User: The target is the high frequency lysogenization protein HflD homolog from Aeromonas salmonicida.

Target sequence: MSDKFQDRTMAFAGICQAAYLVQKVARDGTCDEASLRESLQSVLVTDPKQPLEVFGNHLAIRDGYRALVEQLGSDGSQKNAELTRYVVSLIALERKLAKRKDILNMLGERISQIGRQQQHFDLLDEQILANMASIYSDLISPIGPRIQIAGTPLFLQQPLVQHKVRALLLAGIRACVLWRQLDGSRTQIIFARKKMVELAKRF

Starting minibinder: SEERNKQLKKRFLELIKKEKELIKYLEEHGNDPKVARRLRAVRFAMLEVAEILAPYDPQYKKVAKYYKGIVFSEKGKKNFKEEF

Predicted structure:
Amino acid sequence: MSDKFQDRTMAFAGICQAAYLVQKVARDGTCDEASLRESLQSVLVTDPKQPLEVFGNHLAIRDGYRALVEQLGSDGSQKNAELTRYVVSLIALERKLAKRKDILNMLGERISQIGRQQQHFDLLDEQILANMASIYSDLISPIGPRIQIAGTPLFLQQPLVQHKVRALLLAGIRACVLWRQLDGSRTQIIFARKKMVELAKRF
Amino acid sequence: SEERNKQLKKRFLELIKKEKELIKYLEEHGNDPKVARRLRAVRFAMLEVAEILAPYDPQYKKVAKYYKGIVFSEKGKKNFKEEF
């Protein structure tokens, strides 16, 4: 039986993972391909029997745990305020999404279509990325407010980079859904900050 | 020419790396007038290359607009951003 606090911290690390990869893609035009695949694969896990099943294993979100520690560490500095802003924006957006059952139903149908396509195409195929990006832009982004992503002009204005950013934001939303289902809240982060950091450091 | 434009695109990628290095240096070490002047010179070169490339490759049109704002702005321009 998994510890609910550990699963909640893992879900938050998943949010941090997506935000971190968005930052890398927007700035560098690329990110670690294995990390990208692991975050995007989590979107396709719609009925997990245990929370860990969403990511498969803790190594899949290793960068998320690292980013969690950086964000919540005892230092208290604003070393990566941009990452924190993305995480906060994703959490706020998911809370609005959670109230829209009409959108949640459409999201489920669109995700199942991706799951069928993935059986015939690699998850990182450009068309699959474009389809994941369209789910975000059609269903999630209009809920608002839109998230401001900073990056390198030459890279961030490219359609493929924007598709990766949108797909990763969708993965961030998926992690937020899990986090909320595990009773995650910003108030709980305040009270459990040190415990979350110590737990994340073990991964 | 096509070959010259290809060389300019490669140069632009090199300038991106140099810009990032200088920005990181200033973030870590604070005000350094020599590094700040070099950063401005790098950004001016980036603007020049982007303006040459913009008629031939639309990707550089938005890039040129951004660097023009930085180079000629009385106040420093913020990070380039897109809405999602």

Reply: All structures and binding effects discussed here are computed, not measured.

User: What does the binder swap E48Q do?

Reply: E48, in helix 2, has no lasting contact with the target. The mutant scores below the start, which remains the working design. Q48 makes no contact either. Elsewhere, binder Y67 settles against target P153 and binder Q59 stops leaning on target Q157, but neither shift clearly explains the drop.

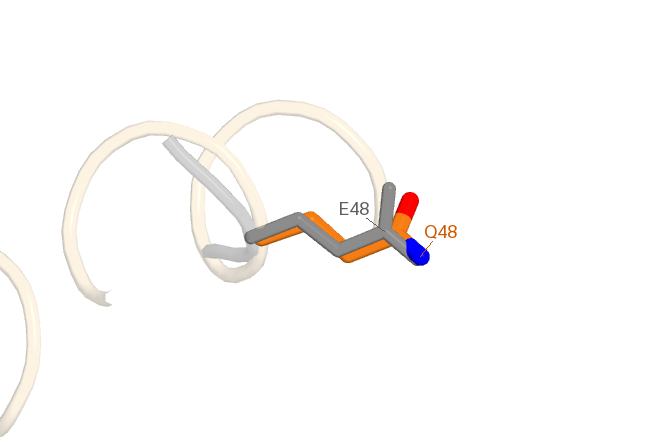
E48Q, with the old side chain gray and the new one orange; target residues, blue in other close-ups, are too distant to appear. Dashes in these pictures mark polar contacts in a single prediction; the text follows the consensus of the predictions, so the two can differ.

User: What about E83D?

Reply: E83, in the binder's strand, rests against target R146. The mutant scores about level with the working design and is not kept. D83 still reaches R146, so either acidic side chain seems to serve. New hydrogen bonds, from binder K81 to target Q148 and from the binder's F84 backbone to target S141, bring no net gain.

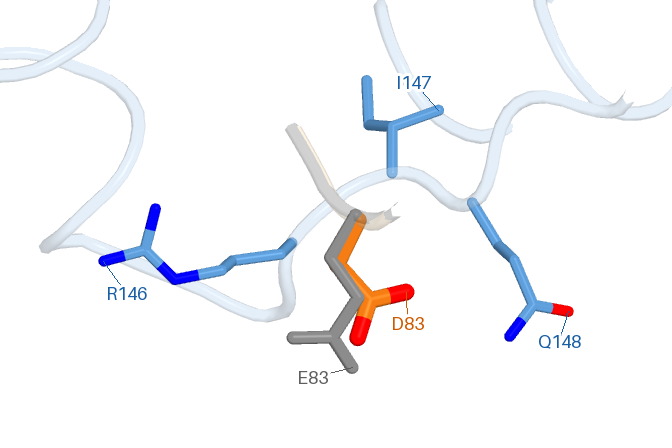
E83D beside target R146, I147 and Q148.

User: And L47Y, S73D and N79Q together?

Reply: Binder L47 in helix 2 and S73 in a loop make no regular target contact, while loop residue N79 grazes target E82 and A150. This is probably a poorer predicted binder, so the working design stands. The longer Q79 lies against A150, Y47 and D73 stay off the target, and binder Q59 loses its packing with target Q157. No single swap can be blamed.

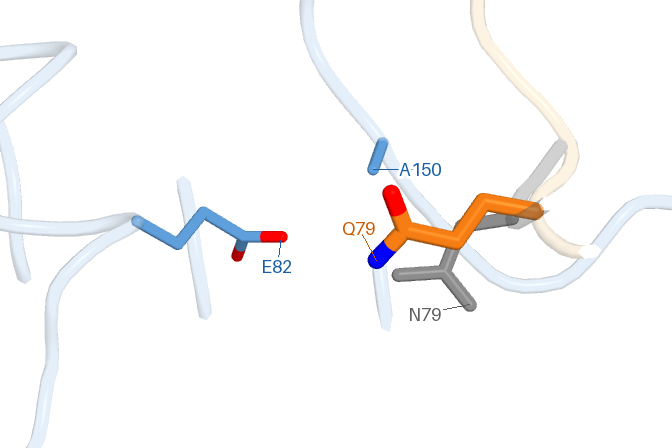
N79Q near target E82 and A150.

User: How does the mutant with I16V, K20R and E83P fare?

Reply: In binder helix 1, I16 sits against target T152 and L154, and K20 forms a salt bridge with target D28 and a hydrogen bond to the target's R27 backbone. Strand residue E83 touches target R146. By the model, the mutant is less likely to bind, and it is dropped.

The smaller V16 keeps only T152, and binder F12 also loses L154. R20 retains the salt bridge but gives up the hydrogen bond and lies against the similarly charged R27. P83 still touches R146. Thinner hydrophobic packing, charge repulsion or proline's poor fit in a strand could each contribute.

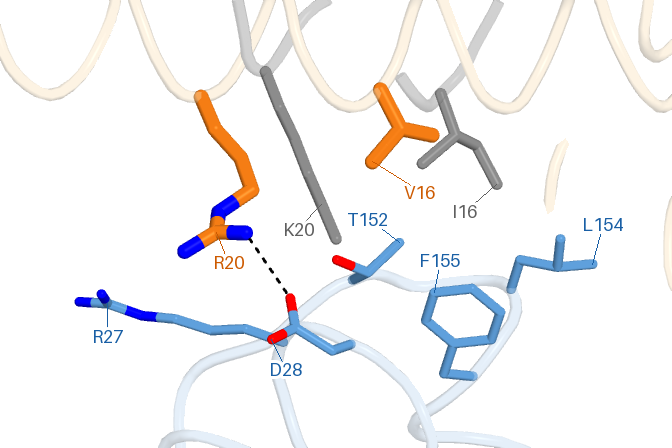
K20R and I16V with target R27, D28, T152, L154 and F155.

User: What happens with F80Y?

Reply: Binder F80, in the strand, shares a backbone hydrogen bond with target G151 and nestles against target P153 and L156. Predicted binding is essentially unchanged, and F80 stays. Y80 preserves those contacts and adds packing against G151, while binder E82 gains a hydrogen bond to target Q162. The hydroxyl appears tolerated without being useful.

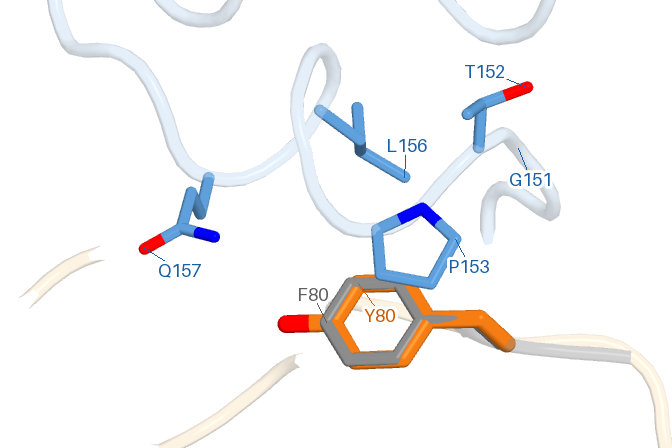
F80Y among target G151, P153 and L156.

User: What about Q59K?

Reply: Q59, in binder helix 3, hydrogen-bonds to target Q157 and Q158 and leans on Q157. The swap gives a poorer predicted binder and is discarded. The model cannot place this mutant reliably on the target, so there are no trustworthy contacts to interpret. A long, positively charged side chain may suit the spot poorly.

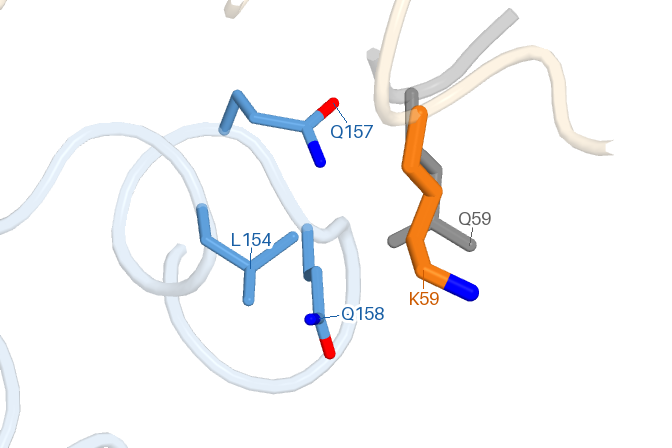
Q59K with target L154, Q157 and Q158.

User: And Y66F?

Reply: Y66, also in helix 3, lies against target P153. This mutant scores above the working design and replaces it. F66 makes the same contact, so the contacts leave the gain unexplained. Possibly a plain aromatic ring suits the nonpolar proline surface without the cost of partly burying a hydroxyl.

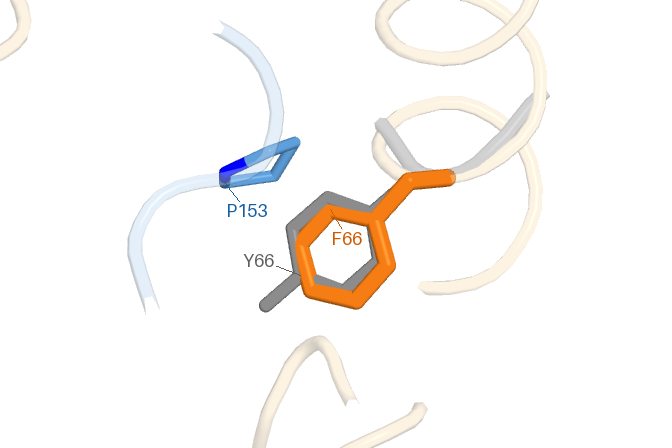
Y66F next to target P153.

User: What does N31D do?

Reply: N31 sits in a binder loop with no persistent target contact. The mutant is probably less likely to bind, by the model, and N31 is retained. D31 does not engage the target either, so any effect of the added charge is presumably indirect.

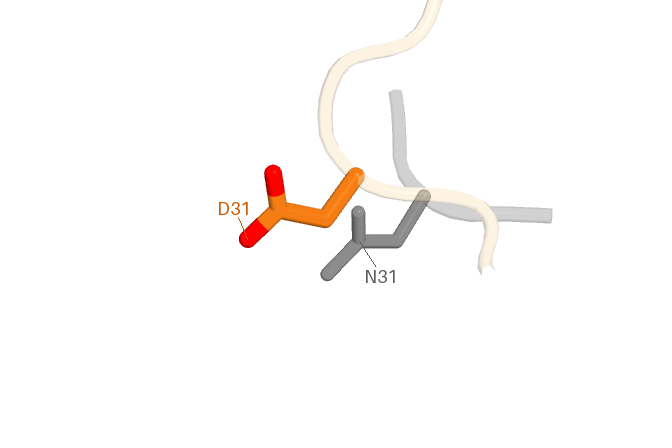
N31D, with no target residue near enough to draw.

User: How about Y56D?

Reply: Y56 belongs to binder helix 2 and has no stable partner on the target. The mutant scores below the working design and is set aside. D56 also lacks a partner, although the backbone of binder Q59 gains a hydrogen bond to target Q157. Aspartate is a poor helix former and much smaller than tyrosine, so the cost may lie in the binder's own fold.

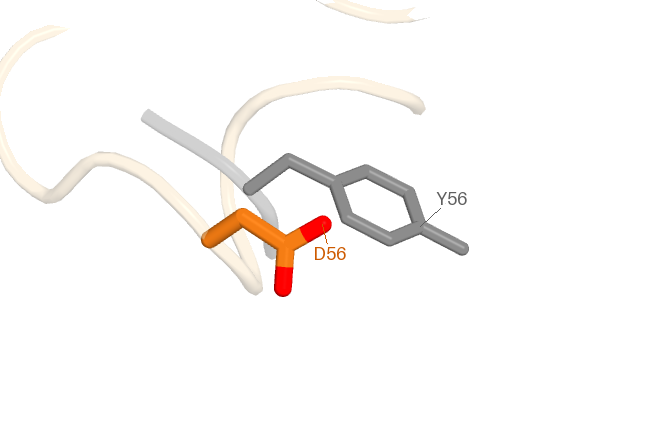
Y56D, too far from the target for any of its residues to appear.

User: What happens with Q59P?

Reply: In the working design, Q59 of helix 3 hydrogen-bonds to target Q158. The mutant is a better predicted binder, and P59 is carried forward with F66. Proline trades that bond for packing against target Q157. Binder K62 also meets Q157, binder K20 gains a hydrogen bond to target T152, and binder L13 loses target F155. Proline often fits near the start of a helix, and its compact ring may offer a snug surface that flexible lysine does not.

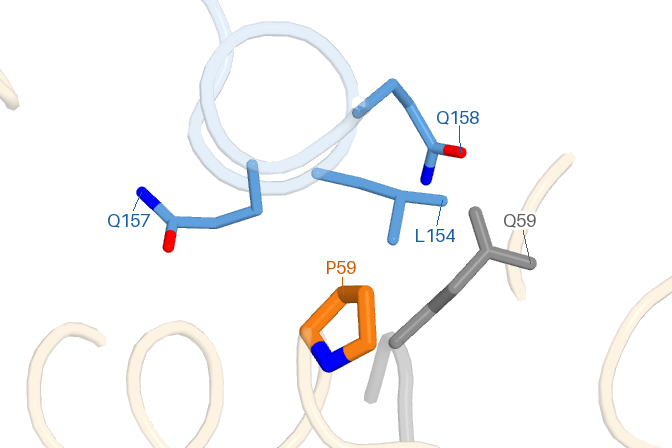
Q59P with target L154, Q157 and Q158.

User: And E14Q, V71D and N79E together?

Reply: Binder E14 is in helix 1, V71 and N79 are loop residues, and none holds a steady target contact in the working design. By the model, this mutant is more likely to bind, so all three swaps are kept. Q14 and D71 remain off the target, while E79 comes near target E82, a like charge that would ordinarily be unfavorable. The contacts do not account for the improvement, and no one swap can take the credit.

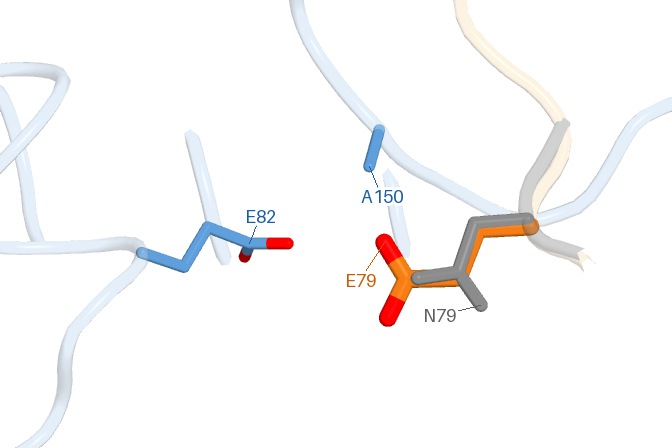
N79E near target E82 and A150.

User: What about F80L?

Reply: Strand residue F80 still has its backbone bond to target G151 and its ring against target P153 and L156. The mutant scores above the working design and takes its place. L80 keeps all of this and also reaches target Q157. Binder L13 regains target F155 and binder E79 settles on target A150, though binder K77 approaches the like-charged target R27. Since tyrosine makes little difference here, a branched aliphatic side chain may fit this patch more closely than either ring.

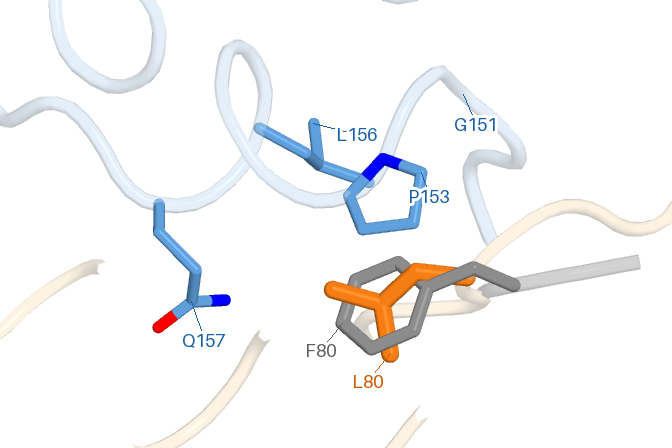
F80L among target G151, P153, L156 and Q157.

User: How does the combination of D71V, E79N and L80F fare?

Reply: Binder loop residue D71 is off the target. E79, also in a loop, now forms a salt bridge with target R27 and rests on target A150 and G151, still near target E82. In the strand, L80 contacts target G151, P153, L156 and Q157. Restoring the earlier residues gives a poorer predicted binder, so the working design is unchanged.

V71 makes no contact, N79 only brushes target E82 and A150, and F80 misses Q157. Binder L13 also parts from target F155. The result agrees with the earlier preference for leucine, and the lost salt bridge may add to the cost.

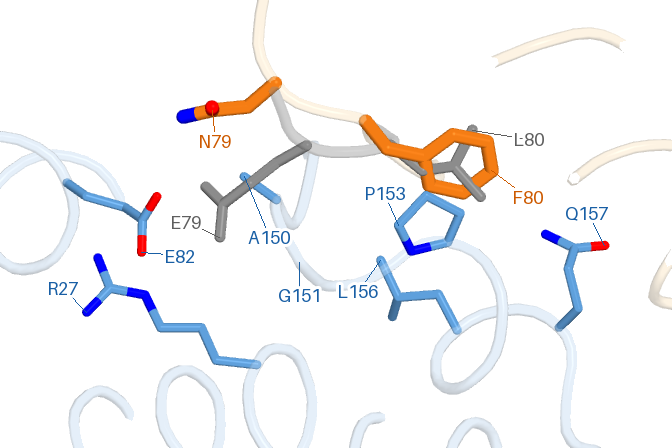
L80F and E79N with target R27, E82, A150, P153, L156 and Q157.

User: What do F12Y, E79S and E83D do together?

Reply: Binder F12, in helix 1, touches target L154. Loop residue E79 pairs with target R27 and lies on target A150 and G151, and strand residue E83 meets target R146. This mutant scores far below the working design and is not adopted.

Y12 and D83 keep their partners, but S79 retains only A150. Binder K20 loses its bond to target T152, and binder L80 and E82 both let go of target Q157. E83D alone is neutral in the starting design, which points toward E79S or F12Y without separating them.

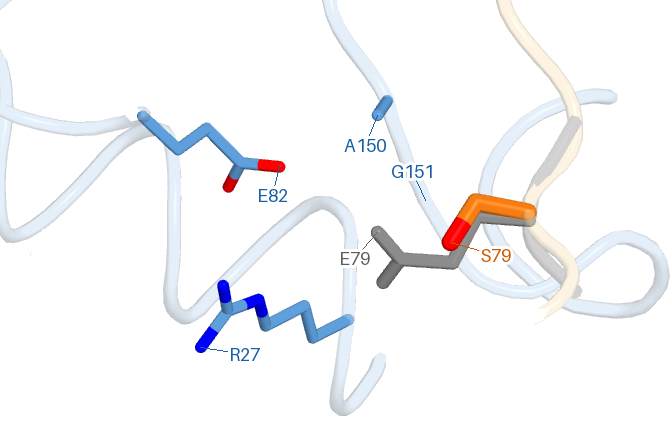
E79S with target R27, E82, A150 and G151.

User: And E79W?

Reply: This swap replaces only the loop glutamate that bridges to target R27 and rests on target A150 and G151. The mutant is far less likely to bind, by the model, and E79 stays. No dependable bound arrangement emerges, so the cause is uncertain. Losing the charge pair would fit the asparagine and serine mutants too, and tryptophan's bulk may be a further burden.

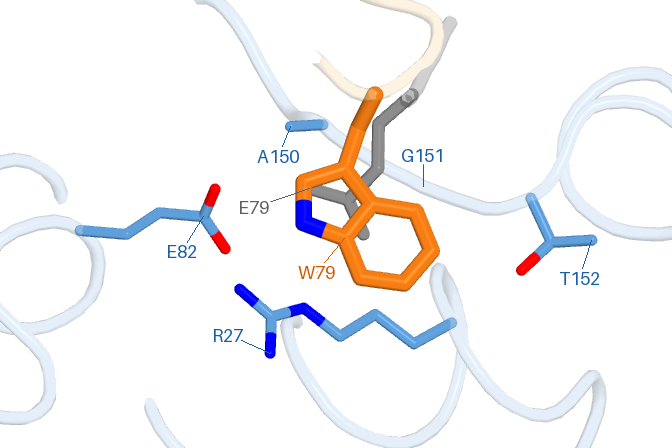
E79W with target R27, E82, A150, G151 and T152.

User: Which design comes out best overall, and what does this target want from a binder?

Reply: The best is the working design carrying E14Q, Q59P, Y66F, V71D, N79E and F80L. It is a far better predicted binder than the start, and its interface is modelled with confidence.

Final sequence: SEERNKQLKKRFLQLIKKEKELIKYLEEHGNDPKVARRLRAVRFAMLEVAEILAPYDPPYKKVAKFYKGIDFSEKGKKELKEEF

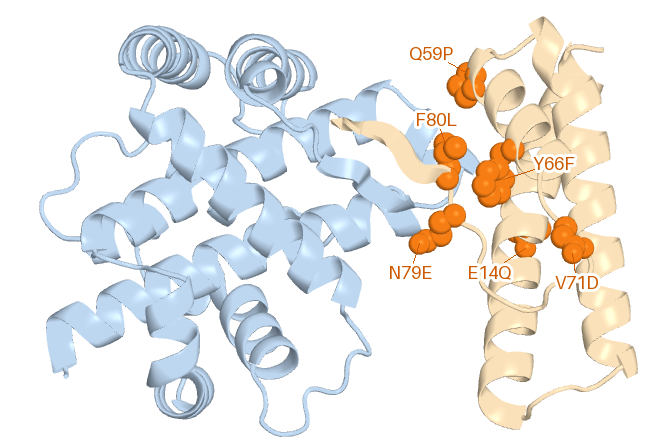
The final complex, with the target pale blue, the binder pale orange and side chains that differ from the start as orange spheres.

The predictions favor a binder strand that pairs with the target's strand, joining the backbones of binder L80, E82 and F84 to target G151, I149 and I147. Leucine is preferred to an aromatic ring at binder position 80, and either acidic residue serves at 83. Binder F84 lies among target I149, L156, Q162, V165, R166 and L169, which suggests a need for a large hydrophobic side chain, though no swap tests it.

The binder's helices cover target P153, L154 and F155 with the largely nonpolar F12, L13, I16, Y60, V63 and F66. Phenylalanine is favored over tyrosine at 66, and proline over glutamine or lysine at 59. Two charge pairs complete the modelled interface: binder K20 with target D28, and binder E79 with target R27.

The predictions argue against replacing binder E79, especially with tryptophan, and against combining I16V, K20R and E83P. They also disfavor E48Q, Y56D and probably N31D, so a binder residue that makes no target contact is not necessarily free to change.